Scientist: The target is a MaoC family dehydratase from Escherichia albertii: MTEAHIVAFAGITGDFFDVHMDDEFARQQGFPGRIAHGLLGLALTDGLKTRCTVRLRGIATLGWNWSFCEPLLPGDRISARICVVKKRPTKNSARGIVTFALQVINQQDVVIQQGETLLMMQY

The starting design is a 65-residue minibinder: MRIELVFYLDDDGDVRSILILDFDDGRREVYYGDDLEEVARAIRELLSADDRALFEVRPRRRRRR

The two are predicted to dock like this:
Amino acid sequence: MTEAHIVAFAGITGDFFDVHMDDEFARQQGFPGRIAHGLLGLALTDGLKTRCTVRLRGIATLGWNWSFCEPLLPGDRISARICVVKKRPTKNSARGIVTFALQVINQQDVVIQQGETLLMMQY
Amino acid sequence: MRIELVFYLDDDGDVRSILILDFDDGRREVYYGDDLEEVARAIRELLSADDRALFEVRPRRRRRR
């Protein structure tokens, strides 16, 4: 993840808060420099799950319950761990609602974001 | 059995995946997603019908380097 991602996300969302845009402001808040938007970290993680060879058969995200534990910094490399928590059938047997737990982990094995997502699955 | 899917961006910009199966007896099996036949076989043979329905295995869409 780079500063270019941060600037692009700010441009898409309109969120130009100085903690994301100004290294000196961010240092005054106690960070090492500018930090990514918390939602950028979530968005990058969600996007990665569509680009790998083992994929979930999800057709729609129904919800997020999410915590931002540590800042995501320029130069960080992220990985994600997804666990199946709960499966709930629907009246349509070709679909189900599944709760997944996720952890976003940086290159130092620190969990920086975590939570649950509720996906509509198409079997 | 507990099923984990790990994914990350490697140095070349490719997204890698790892399927981890934690069995009730404490045994842990690791399947690399780029081993398409092995990971597909693991999903087909080791997961319950309800669990294997959650996953699909596809070749990685190549990106320009």

How does it sit?

Colleague: Every structure and outcome here is a computed prediction, not an experimental finding. The binder's first strand pairs with the target's backbone at A80, I82 and V84, while binder residues 54 to 58 follow the target from T53 to R57. Binder F7 and L54 supply hydrophobic packing, and acidic side chains meet target R57, R77 and K87.

Scientist: Binder A53 rests on target Y123, and binder E56 forms a salt bridge with target R57. Evaluate A53G/E56D: better binder, worse, or equivalent?

Colleague: A worse binder, by prediction. Glycine only grazes target Y123, and aspartate keeps the bridge but stops packing against target R55. Both shorter residues probably cover too little surface.

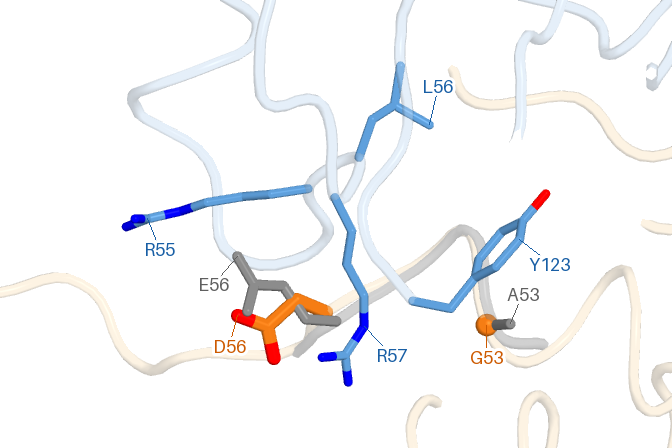
A53G/E56D by target R55, R57 and Y123, with old side chains gray, new ones orange and target residues blue. Throughout, dashed lines are the polar contacts of just the one model drawn; the text follows the consensus of the predictions, so the two can differ.

Scientist: Binder F55 lies against target L56, while binder R63 has no lasting contact. Is F55H/R63F deleterious to binding?

Colleague: Yes, it is predicted to be severely deleterious. No reliable bound arrangement emerges, so I can only suspect that histidine is too polar for this hydrophobic spot.

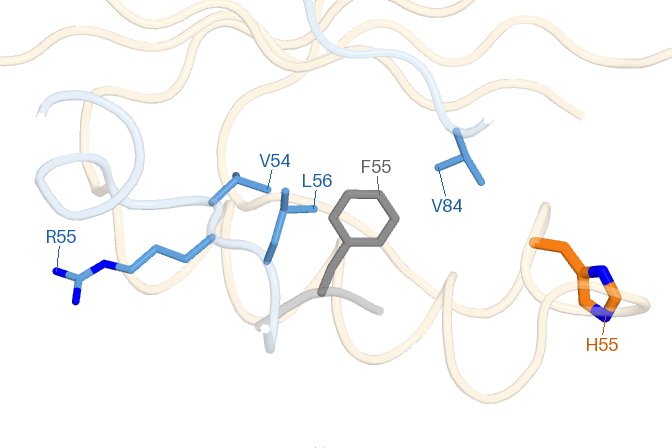
F55H overlaid on the earlier design's pose, near target V54, L56 and V84.

Scientist: Binder V6 touches target R81, and binder A53 touches target Y123. Is V6E/A53K predicted to improve on the incumbent?

Colleague: Yes, an improvement, and it becomes the incumbent. Glutamate adds a salt bridge to target R81, lysine stays against target Y123, and binder G13 gains a backbone hydrogen bond to target R51. Charge pairing plausibly helps, though the mutations' contributions cannot be separated.

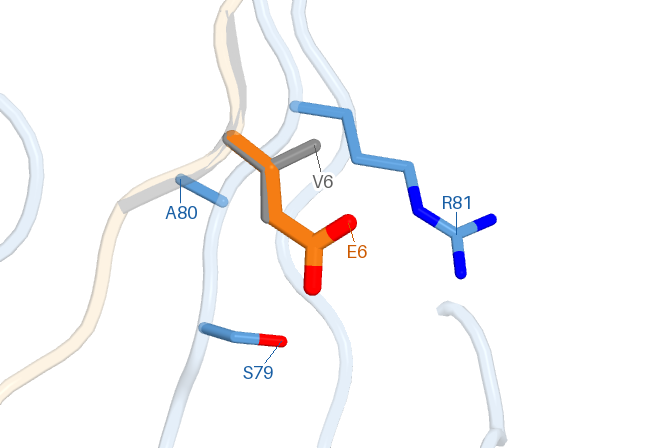
V6E beside target S79, A80 and R81.

Scientist: Binder L5 contacts target V54, the new glutamate pairs with target R81, and binder S17 hydrogen-bonds to target T53 and V54. After L5I/E6D/S17D, does the binder attach better?

Colleague: Yes, it is expected to attach better, and all three carry forward. Isoleucine keeps leucine's contacts, and binder D6 loses the bridge. Binder D17 now bonds to the backbone of both target T53 and V54, plus the threonine side chain. Carboxylates accept hydrogen bonds well from backbone NH groups, which may outweigh the lost bridge.

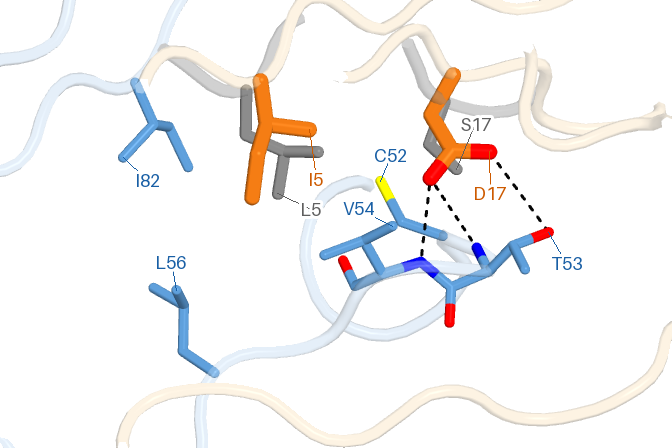
S17D and L5I with target C52, T53, V54 and I82.

Scientist: Binder I5 and D6 lean on target V54 and R81, respectively. Tell me whether I5Y/D6Y leaves binding better or worse.

Colleague: Far worse, as modelled. The tyrosines add contacts with target C52 and A80, but binder D17 loses a hydrogen bond to target T53. The bulky rings may disturb the neighboring fit.

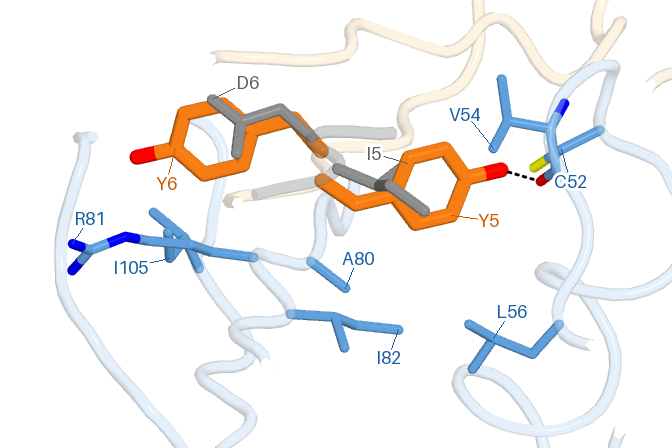
I5Y/D6Y among target C52, V54, A80, R81 and I82.

Scientist: Binder E4 touches target R81 and C83, binder F55 touches target V54 and L56, and binder E56 pairs with target R57. How do you evaluate E4Y/F55Y/E56N?

Colleague: A much worse binder in the prediction, with no trustworthy placement. Removing acidic charges or burying a hydroxyl could be responsible.

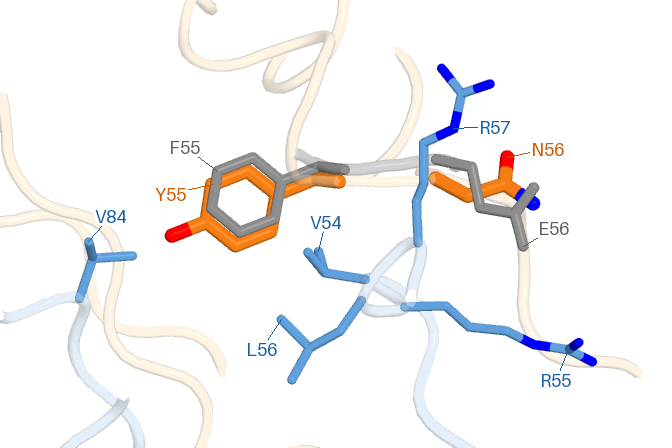
F55Y/E56N near target V54, L56 and R57.

Scientist: Binder D11 and E56 form bridges to target R77 and R57, while binder L36 brushes target T53. Is D11F/L36F/E56R deleterious?

Colleague: Yes, strongly so by prediction, and the complex is left uncertain. Putting arginine beside target R57 probably trades attraction for repulsion, although either phenylalanine may contribute.

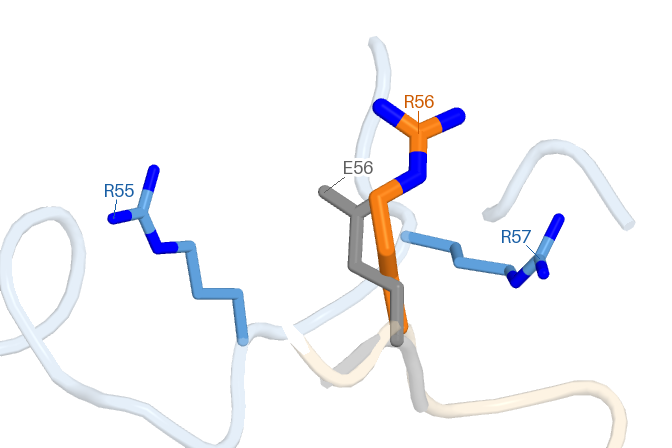
E56R beside target R55 and R57.

Scientist: Binder E4 lies against target R81 and C83, and binder D11 pairs with target R77. Is E4R/D11Y a predicted improvement?

Colleague: No, roughly equal, so the incumbent stays. Arginine keeps the packing despite the like charge of target R81, and tyrosine rests against target R77 in place of the bridge. Neither acid appears essential, though opposing effects could cancel.

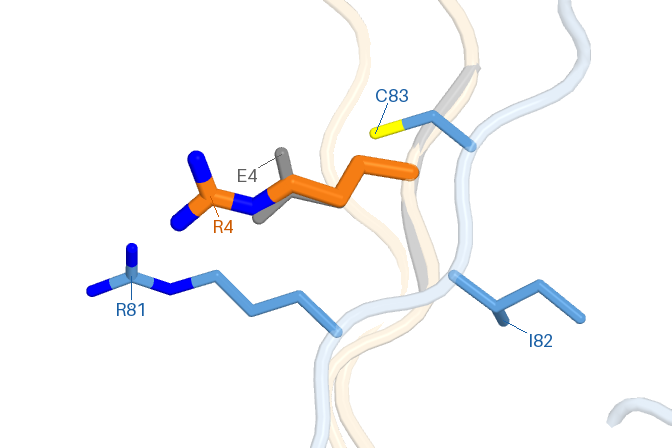
E4R with target R81, I82 and C83.

Scientist: Binder G33 and V57 skim target T53, and binder D51 pairs with target K87. Does the candidate G33Q/D51Q/V57H attach better?

Colleague: No, it is expected to attach far less well, and it finds no convincing position. A lost salt bridge or crowding around target T53 might explain that.

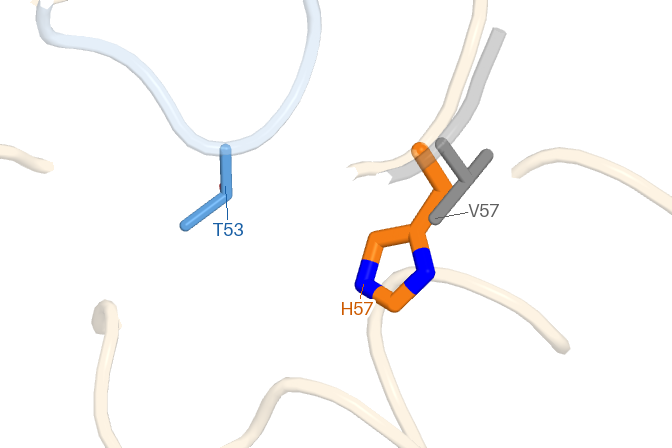
V57H beside target T53.

Scientist: Binder D11 meets target R77, and binder D17 bonds to target T53 and V54. Does D11W/D17N leave binding better or worse?

Colleague: Much worse, as computed. Tryptophan finds no stable partner, asparagine loses the bond to the backbone of target T53, and binder I5 and F7 shed some packing. Since an earlier candidate tolerates replacing binder D11, I suspect mainly the lost carboxylate at 17.

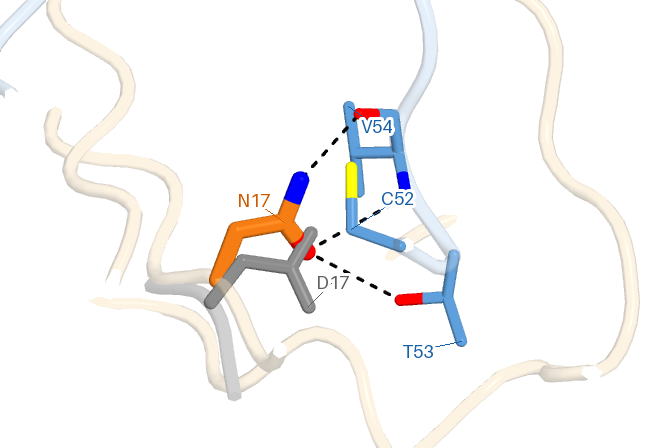
D17N with target C52, T53 and V54.

Scientist: Binder L36 and D50 lightly touch target T53 and K87, and binder E56 pairs with target R57. Evaluate L36Y/D50E/E56I.

Colleague: A worse binder, the prediction says. Tyrosine and glutamate remain marginal contacts. Isoleucine preserves the backbone bond to target R55 but cannot form the salt bridge, which is the likely cost.

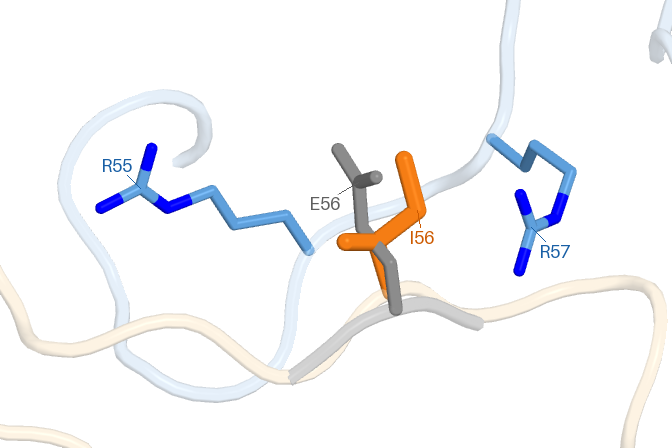
E56I beside target R55 and R57.

Scientist: Binder K53 rests on target Y123, and binder E56 also holds the backbone of target R55. Is K53T/E56V deleterious?

Colleague: Yes, predicted binding suffers greatly, with no dependable structure to inspect. Valine removes the charge facing target R57, and threonine, branched near its backbone, may suit the binder's helix poorly.

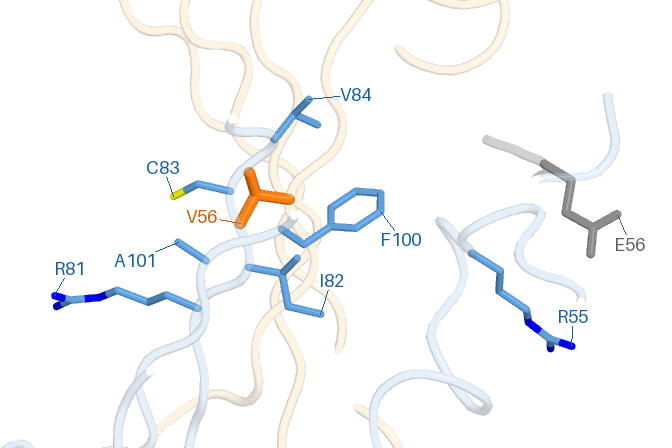
E56V overlaid on the earlier design's pose, with target residues including R55, I82 and V84.

Scientist: Binder I3 makes a backbone hydrogen bond with target V84, and binder K53 contacts target Y123. Is I3M/K53Y predicted to be an improvement?

Colleague: No, a large step backward. Tyrosine still meets target Y123, but methionine loses the backbone bond, and binder E4 and L54 lose contact with target C83 and V84, respectively. The end of the paired strand may be loosening.

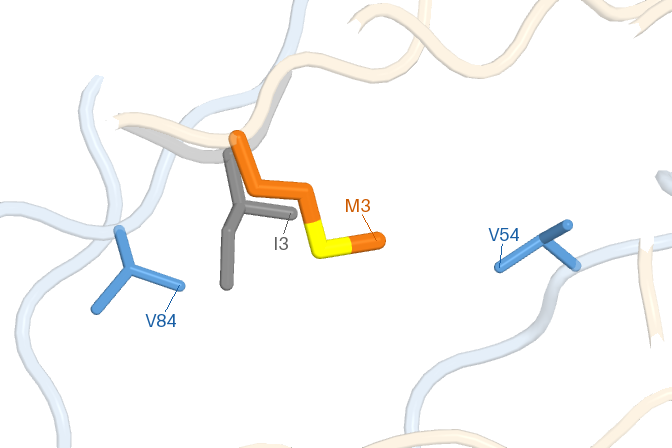
I3M near target V54 and V84.

Scientist: Binder I3 pairs with target V84, binder I43 contacts target V54, and binder D50 grazes target K87. After I3V/I43V/D50S, is attachment better?

Colleague: No, modelled attachment is far poorer, and the binder cannot be placed reliably. Trimming both isoleucines might leave gaps in the hydrophobic packing, but there are no contacts to confirm it.

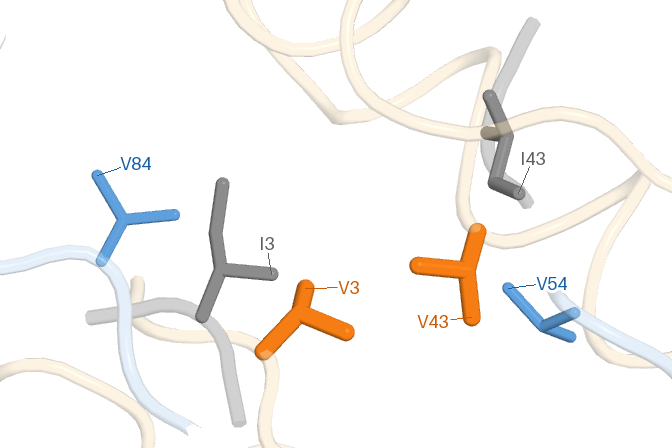
I3V/I43V with target V54 and V84.

Scientist: Binder D6 lies against target R81, while binder L9 only brushes target L48, R51 and I78. Tell me whether D6E/L9E binds better or worse than the incumbent.

Colleague: Better, by prediction, and both are kept. Binder E6 restores the bridge to target R81. Binder E9 adds one to target R51, along with a backbone hydrogen bond to target R77. Glutamate's reach and charge seem to suit these arginines, though neither mutation is tested alone.

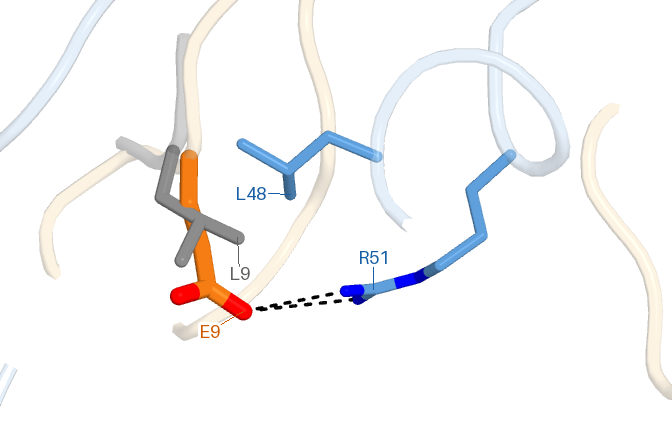
L9E beside target L48 and R51.

Scientist: Binder D17 hydrogen-bonds to target T53 and V54, and binder R63 has no regular partner. How do you evaluate D17K/R63L?

Colleague: A far worse binder, as computed, without a credible bound structure. Lysine's side chain cannot accept hydrogen bonds from the backbone, so it is the likelier cause.

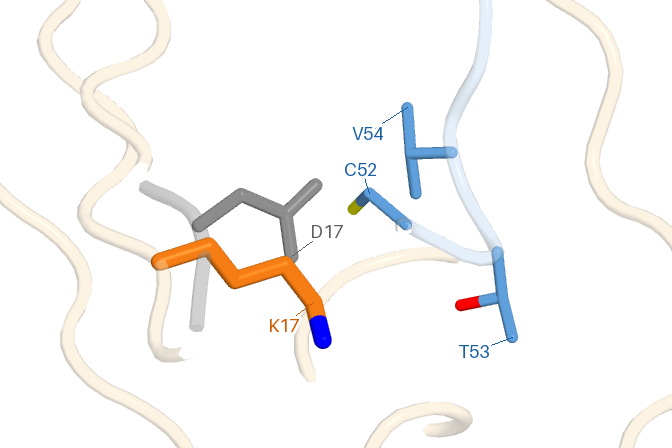
D17K with target C52, T53 and V54.

Scientist: Which design is best overall?

Colleague: The one carrying L5I/V6E/L9E/S17D/A53K, which has a confidently modelled interface and is predicted to bind far better than the start: MRIEIEFYEDDDGDVRDILILDFDDGRREVYYGDDLEEVARAIRELLSADDRKLFEVRPRRRRRR

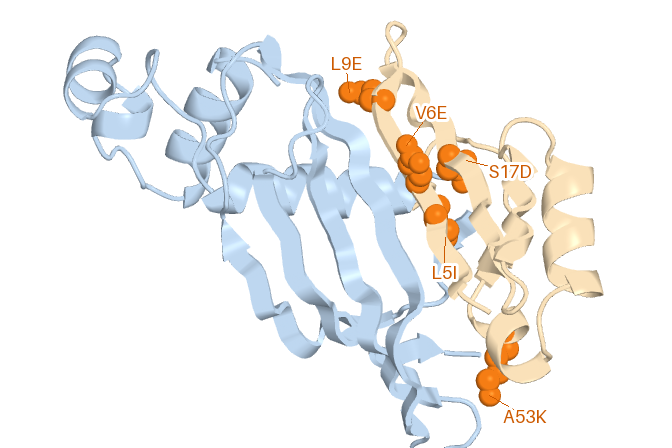
The final complex, with the target pale blue, the binder pale orange and side chains that differ from the start as orange spheres.

Scientist: What does this target want from a binder?

Colleague: The predictions favor backbone pairing along both target segments, supported by hydrophobic side chains at binder I3, I5, F7, I43, L54 and F55. They also favor acids facing its basic residues: binder E6, E9 and E56 opposite target R81, R51 and R57, and binder D50 and D51 by target K87. At binder position 17 they favor aspartate, which suits the backbone at target T53 and V54.

Every candidate combines mutations, so these preferences are inferences. Binder positions 4 and 11 tolerate change in one pairing. The predictions argue against tyrosines at binder positions 5 and 6 together, more polar rings at 55, and replacing binder I3, D17 or E56.